Side-chain variants of a nanobody modelled against a bacterial QdtA cupin protein

A lysine in a surface loop was the most distinctive residue of the site, forming hydrogen bonds with the backbone of both the first and third binding loops (CDR1 and CDR3) of the starting nanobody. It belonged to a bacterial sugar 3,4-ketoisomerase QdtA cupin domain-containing protein, the target of this series. All structures and all statements about binding came from computed predictions of the interface, and none was measured.

Target sequence: MTPSKKLDPKTVVQLPAPFRDDRGMIQNLVDLPLGSALVIHSKKGAVRGNHYHKTDFHYSWLHSGRMIYAHRPVGSTEAPQQWIITPGTLFYSPPMFEHVMVFTEDSVLFVVARNDRHAPDYEADIVRIPPMKVSPEQ

Starting nanobody (VHH) sequence: QLQLVESGGGLVQAGGSLRLSCTASGSILAAGWFRQGPGKEREFVAVITDDGDRTYYVDSVKGRFTISRDNAKNTLYLQMNSLKSEDTAVYYCAAPNGKTGDSSLYWGKGTRVTVSS

Computed backbone of the complex, before any changes:
Amino acid sequence: MTPSKKLDPKTVVQLPAPFRDDRGMIQNLVDLPLGSALVIHSKKGAVRGNHYHKTDFHYSWLHSGRMIYAHRPVGSTEAPQQWIITPGTLFYSPPMFEHVMVFTEDSVLFVVARNDRHAPDYEADIVRIPPMKVSPEQ
Amino acid sequence: QLQLVESGGGLVQAGGSLRLSCTASGSILAAGWFRQGPGKEREFVAVITDDGDRTYYVDSVKGRFTISRDNAKNTLYLQMNSLKSEDTAVYYCAAPNGKTGDSSLYWGKGTRVTVSS
Repeated sequence: MTPSKKLDPKTVVQLPAPFRDDRGMIQNLVDLPLGSALVIHSKKGAVRGNHYHKTDFHYSWLHSGRMIYAHRPVGSTEAPQQWIITPGTLFYSPPMFEHVMVFTEDSVLFVVARNDRHAPDYEADIVRIPPMKVSPEQ
Repeated sequence: QLQLVESGGGLVQAGGSLRLSCTASGSILAAGWFRQGPGKEREFVAVITDDGDRTYYVDSVKGRFTISRDNAKNTLYLQMNSLKSEDTAVYYCAAPNGKTGDSSLYWGKGTRVTVSS
């Protein structure tokens, strides 16, 4: 089955049903050209992000742990929208959105990105911002 | 200095359609549309990647609005269908500065859209 080329992904991505058999399962995550992939190990209490990208986008999949993801469009004066991310969740970070990840447990996050993370111009795409205010979990 | 000029606004009946354009004085990276309704803060509408392959919309416009771009013309578009009175706003396009370390956005002056009942 050919995936849609111009998807309008929601922040929390609805995943297809996994393939399952006696050996286990395969969960498809992303079917598009990508420039890099990485695994992030974060300790409980770590904060990552507080930036936006001019061209890059990310799909991030939480393998284990727990985190808050928050984002808001660049130029917004409103409080960011935020989500509690639990294992098995895939979420999307578009360009021109300020975003932050707050890890509330020791976590392992798999990230795929549009841009080559090792390209000399990777840093030119990142715009750092002051820390975003994130409401804690109840 | 990047300049952005919106056009295509006007008065339209509910259920109607309009197409907005934003012409840039040079090449633009990812870019988006924002709007400000009467007495409201400016809100996000849509964003598109620099190559046009990915889009993201505010929930209230999904399925009705389509963002697109023509990079040969340095132009960003917003096709607005099934317009509602709550879509009445000044619409702005915005794009990031391409210079390393520059966090500023360039904004157009806006184009007014009025949706009558």

Residues were numbered sequentially along each chain, without an antibody numbering scheme. In the starting model, binder L29 and P96 lay against that lysine, K54. Binder A30, F44, V47, T49 and Y56 covered a largely nonpolar surface made of target F57, P73, Y92, P94, P95, M96 and F97, while binder D50 and D51 formed salt bridges with target R114. Each variant was made from the running best, initially this design, and compared with it.

The change S103->W replaced a CDR3 serine whose backbone was hydrogen-bonded to target Y52. The variant was predicted to bind more weakly and was set aside. It could not be placed reliably on the target, so the contacts of the tryptophan were unknown. The large indole ring may have been hard to accommodate where the loop approached Y52.

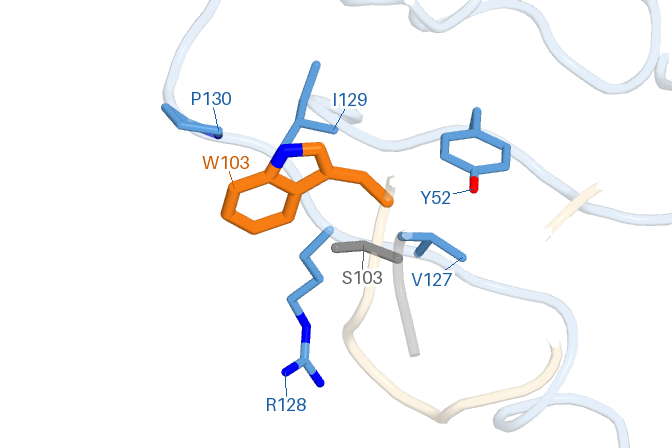
Binder change S103->W near target Y52, V127, R128, I129 and P130, with the old side chain in gray, the new one in orange and target residues in blue. Throughout, dashed lines are the polar contacts of just the one model drawn; the text goes by what most predictions agree on, which may be fewer bonds.

In CDR2, T49->S removed a methyl group from a threonine that rested against target F57 and P95. Predicted affinity decreased, and threonine was retained. No dependable model of the complex emerged here either. Since serine keeps the hydroxyl, the likely loss was the methyl group's contact with the phenylalanine and proline rings.

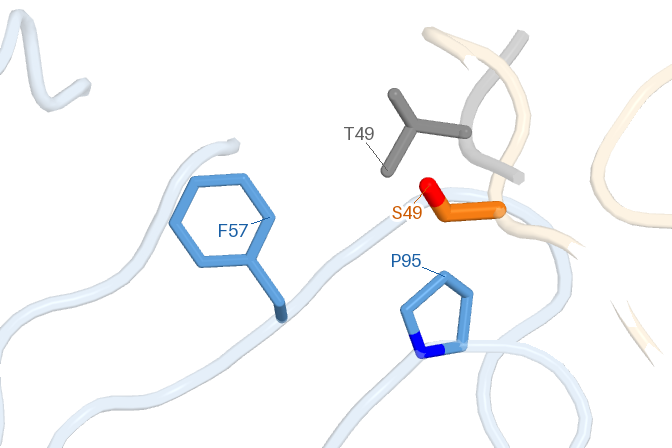
Binder change T49->S beside target F57 and P95.

The changes S103->G and L105->I were made together in CDR3, where the serine backbone bonded to target Y52 and the leucine touched target V74. This variant was predicted to bind more tightly and became the running best. G103 preserved the backbone bond, and I105 reached Y52 as well as V74. The rest of the loop adjusted: binder G98 and G101 gained backbone hydrogen bonds to target K54, binder N97 lost its own, and binder T100 left target A124. Better packing by isoleucine or the backbone freedom of glycine could have helped, but their contributions could not be separated.

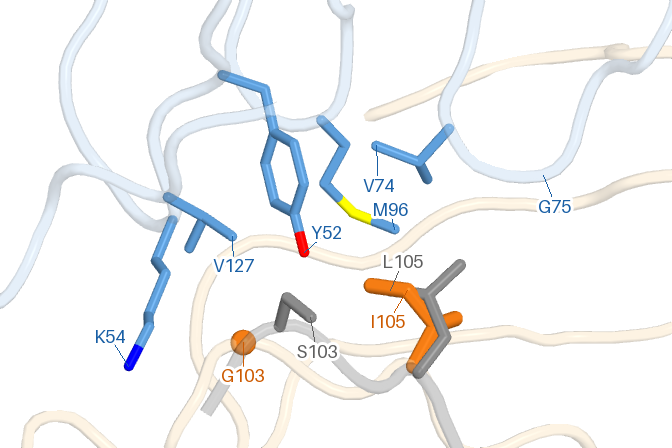
Binder changes S103->G and L105->I among target residues including Y52, K54, V74 and M96.

L29->D introduced an acid into CDR1, in place of a leucine lying against target K54 and T55. Predicted affinity fell sharply, and the change was dropped. The position of the nanobody on the target became uncertain. Although an aspartate might seem a natural partner for lysine, much of a lysine side chain is hydrocarbon. Leucine probably supplied a nonpolar contact that a short carboxylate, costly to strip of water, could not replace.

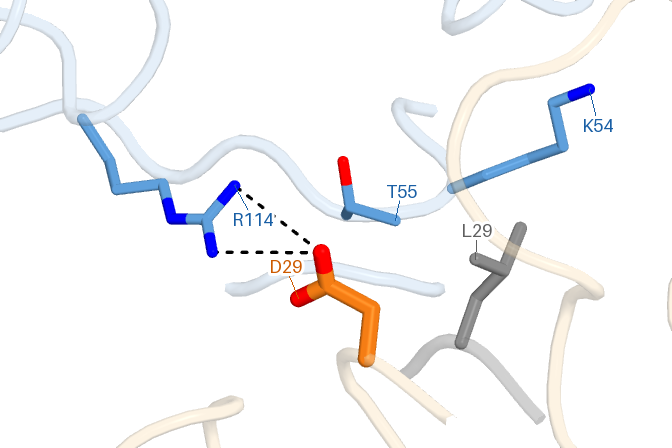
Binder change L29->D with target K54, T55 and R114.

The change S104->L enlarged a CDR3 serine that only grazed target Y52. Weaker binding was predicted, so the serine stayed. The leucine found no consistent partner on the target and apparently added nonpolar surface without burying it. The contacts alone did not explain the decrease.

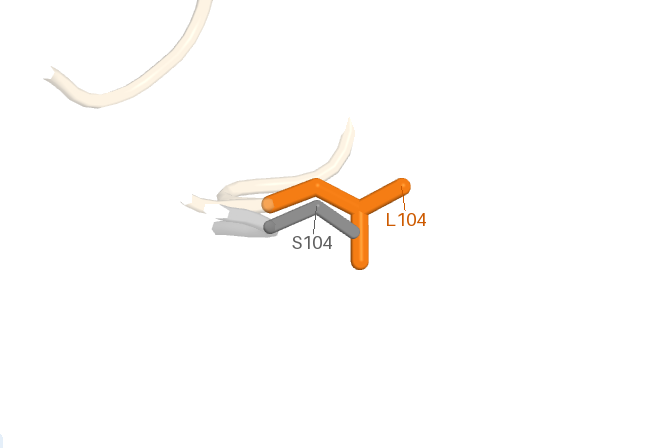
Binder change S104->L, with no target residue near enough to be drawn.

A30->V added bulk to a CDR1 alanine that sat against target P95 and M96 and shared a backbone-to-backbone hydrogen bond with target K54. The variant was predicted to bind far more weakly and was discarded. Its model was too uncertain for contacts to be assigned. With the two main chains so close, there was probably room for a methyl group but not for a branched side chain.

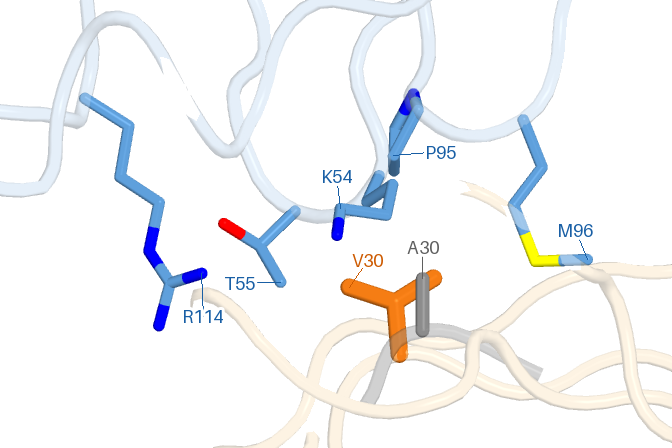
Binder change A30->V near target K54, T55, P95, M96 and R114.

In CDR3, G98->P replaced a glycine whose backbone was hydrogen-bonded to target K54. Predicted affinity increased, and the proline was carried forward. P98 itself made only glancing contact with K54, but its neighbours rearranged. Binder N97 and D102 formed backbone bonds to the lysine, binder G101 gave up its bond, and binder T100 returned to target A124. Proline restricts backbone rotation, so it may have held the loop in a shape suited to surrounding the lysine.

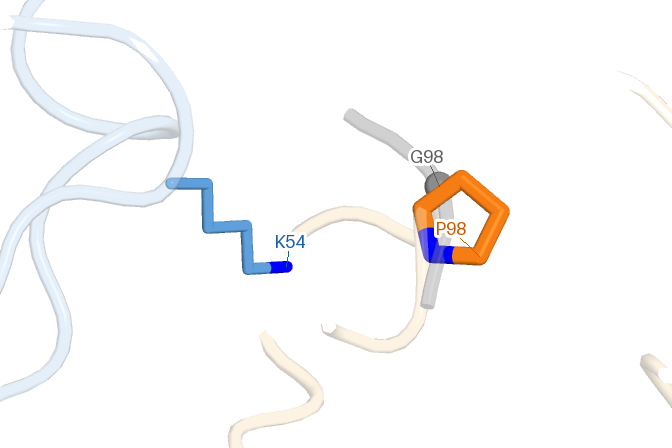
Binder change G98->P beside target K54.

R54->I exchanged an arginine in the binder's CDR2, which lay against target L32 and F57, for a compact nonpolar residue. The resulting variant was predicted to bind more tightly and took over as the running best. The isoleucine nestled among target L7, P9, F57 and Y92, and binder D53 and T55 gained hydrogen bonds to the backbone of L7. The salt bridge from binder D51 to target R114 was lost, as was a contact between binder Y56 and target K10. Isoleucine probably suited this hydrophobic cluster better than a charged side chain and allowed the neighbouring main chains to pair.

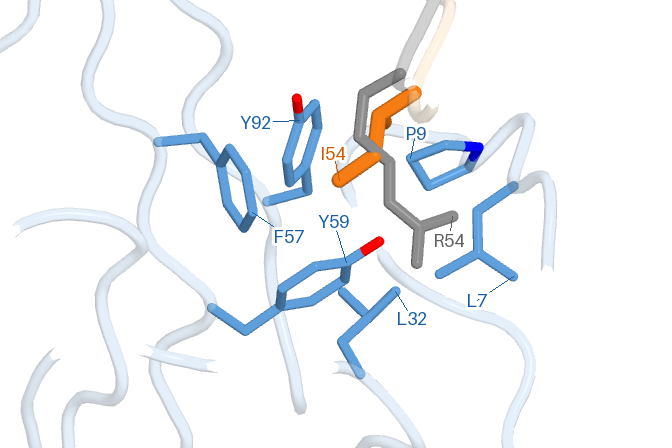
Binder change R54->I among target L7, P9, L32, F57, Y59 and Y92.

Y56->W altered a binder tyrosine that was hydrogen-bonded to target T11 and H71 and packed against H71, Y92, P94 and F97. A large decrease in predicted affinity followed, and the tyrosine was kept. Tryptophan retained those packing partners and added target P9, bonding to its backbone, but lost the bonds to T11 and H71. Nearby, binder T49 parted from target P95, binder I54 from target Y92, and binder D53 from its salt bridge with target K6, although binder D51 regained target R114. The larger ring seemed to sacrifice the tyrosine's specific polar contacts while disturbing its neighbours.

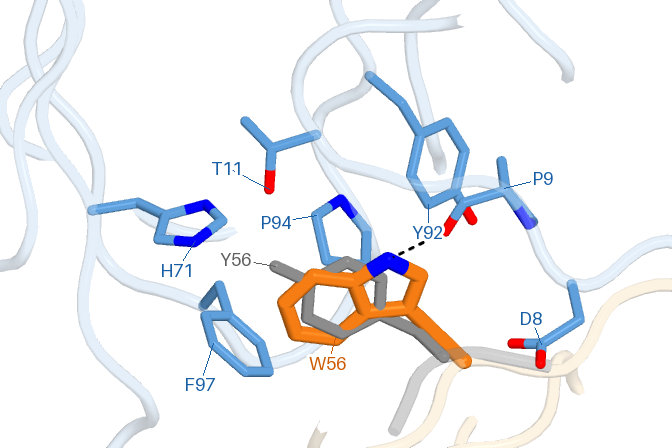
Binder change Y56->W with target residues including P9, T11, H71, Y92, P94 and F97.

T49->S was then tested in the updated running best, where the binder threonine still touched target F57 and P95. This time the variant was predicted to bind much more weakly, and it was again rejected. Serine scarcely reached either ring. Binder I54 lost target P9, binder D53 lost target K6, and binder K62 lost a hydrogen bond to the backbone of target D8. New contacts from binder V47 to target P95 and from binder D51 to target R114 evidently did not compensate. Both tests suggested that the threonine methyl filled a small but important space.

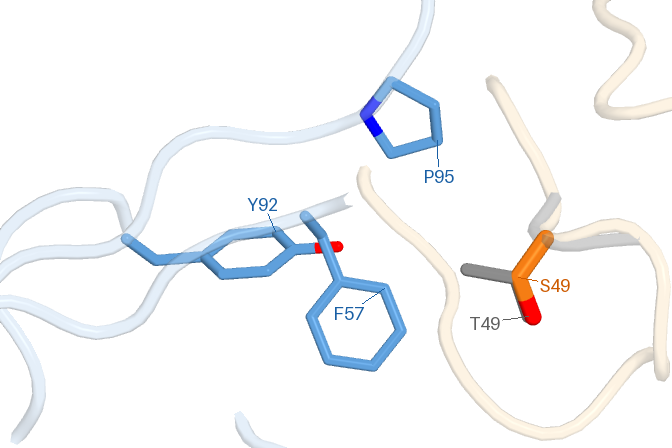
Binder change T49->S with target F57, Y92 and P95.

D50->R reversed the charge of a CDR2 aspartate that formed a salt bridge with target R114. Tighter binding was predicted, and the change joined the running best. The arginine lay against target T55, while binder D51 and D53 both paired with R114, with D53 leaving target K6. The target arginine therefore still had acidic partners. Replacing one of several closely spaced aspartates may have eased repulsion within the loop, in addition to providing new packing.

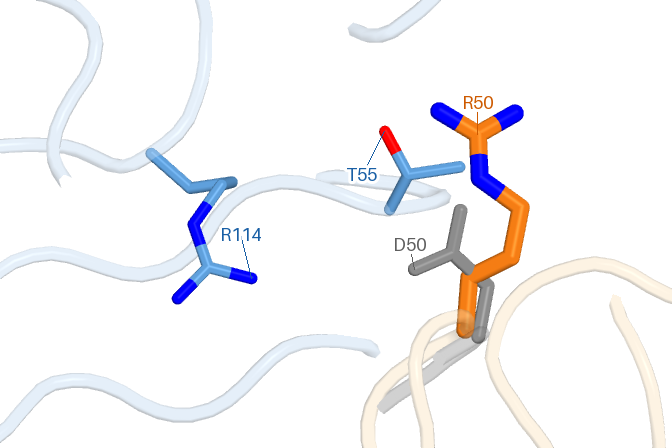
Binder change D50->R near target T55 and R114.

D53->N neutralised a binder aspartate that paired with target R114 and shared a main-chain hydrogen bond with target L7. Predicted affinity was essentially unchanged, and the running best kept its aspartate. Asparagine preserved the bond to L7 but lost the salt bridge. That charge pair apparently added little, perhaps because binder D51 still engaged R114.

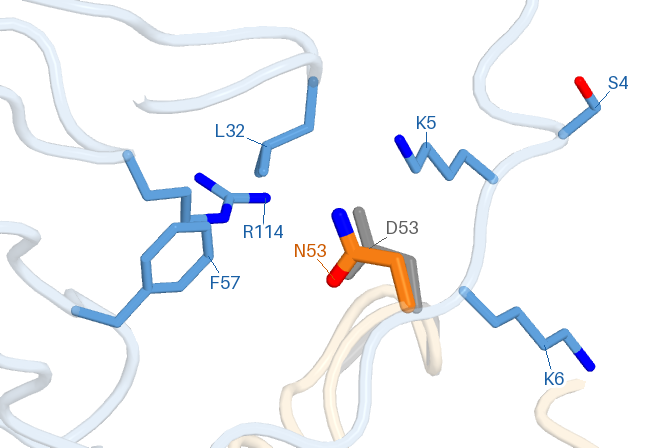
Binder change D53->N with target residues including K6, L32, F57 and R114.

Y56->A removed the binder ring that lay against target H71, Y92, P94 and F97, together with the hydroxyl available for its bonds to T11 and H71. Predicted affinity dropped steeply, and the variant was not pursued. Alanine merely brushed target D8 and Y92. The hydrogen bonds from binder D53 to target L7 and from binder K62 to target D8 also disappeared, as did the contact of binder I105 with target Y52. Taken with the tryptophan result, this suggested that the site depended on both the size and the hydrogen bonding of tyrosine.

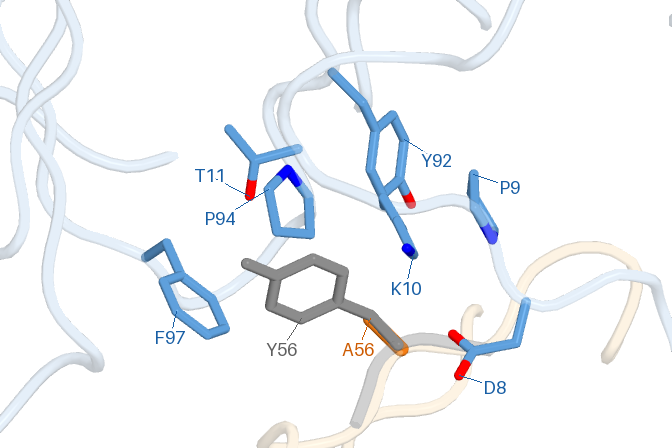
Binder change Y56->A among target residues including D8, T11, Y92, P94 and F97.

T55->R replaced a binder threonine that bonded to the backbone of target L7 through both its main chain and its side chain. The variant was predicted to bind more weakly, leaving the running best as it was. Arginine kept the main-chain bond, lay against target D8 and formed a salt bridge with it. However, the side-chain bond to L7 was gone, and binder D53 also lost its bond to L7. A flexible, probably exposed salt bridge appeared to be worth less than close pairing along the target's main chain.

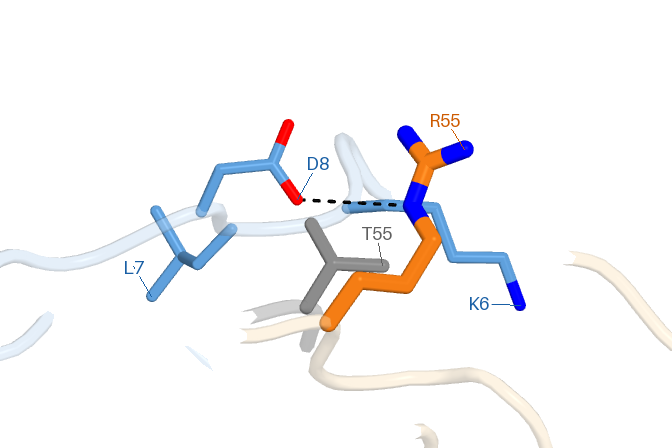
Binder change T55->R beside target K6, L7 and D8.

I105->F put an aromatic ring in place of the CDR3 isoleucine that touched target Y52 and V74. Far weaker binding was predicted, and isoleucine was retained. Phenylalanine kept both partners and also reached target M96, but contacts were lost elsewhere. Binder A30 lost its backbone bond to target K54, binder R50 left target T55, and binder Y56 lost its bond to target H71. The extra bulk may have acted as a wedge, shifting the nanobody away from its other points of attachment.

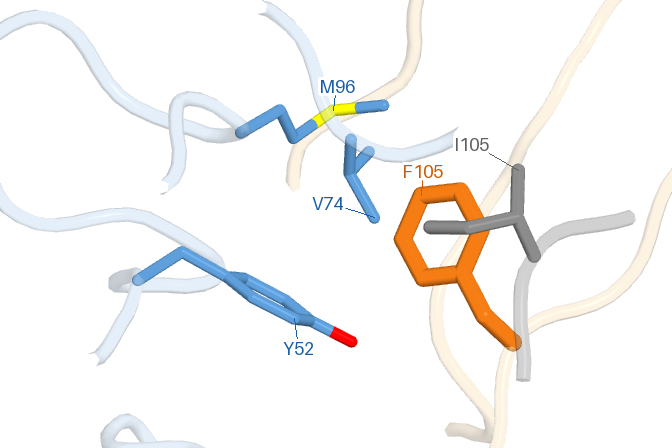
Binder change I105->F with target Y52, V74 and M96.

The best design overall carried D50->R, R54->I, G98->P, S103->G and L105->I. It was predicted to bind far more tightly than the starting nanobody, and its interface was modelled with confidence.

Final nanobody sequence: QLQLVESGGGLVQAGGSLRLSCTASGSILAAGWFRQGPGKEREFVAVITRDGDITYYVDSVKGRFTISRDNAKNTLYLQMNSLKSEDTAVYYCAAPNPKTGDGSIYWGKGTRVTVSS

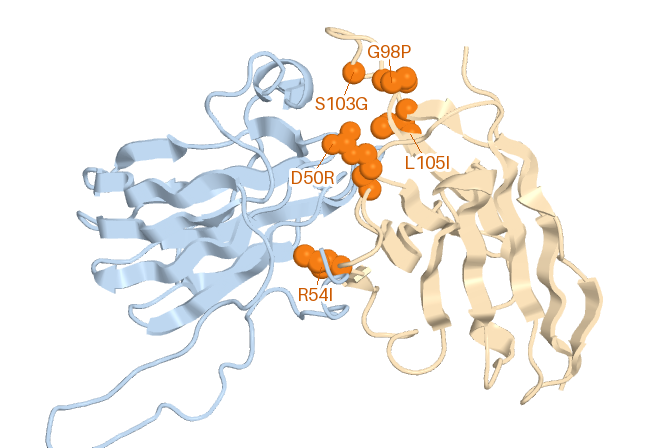
The whole final complex, with the target in pale blue, the binder in pale orange and the side chains that differ from the start as orange spheres.

Overall, the predictions favored a binder that fitted the target's nonpolar surface closely. They called for tyrosine at binder position 56, packing against target Y92, P94 and F97 while bonding to T11 and H71, for threonine at 49 against F57 and P95, and for isoleucine at 54 among L7, P9, F57 and Y92. Around target K54, they favored a nonpolar leucine at binder position 29, a small alanine at 30, and a CDR3 that offered backbone hydrogen bonds and carried proline at 98. Glycine at 103 and isoleucine at 105 were favored as a pair beside target Y52 and V74.

Among the polar contacts, the predictions preferred threonine at binder position 55, bonded to the backbone of target L7, and arginine at 50 with a nearby acid available for target R114. Binder position 53 accepted either aspartate or asparagine. The changes to avoid, by these predictions, were added bulk at binder positions 30, 103, 104 or 105, an acid at 29, loss of the methyl at 49, a larger ring or no ring at 56, and a salt bridge at 55 gained at the expense of hydrogen bonds to the target's backbone.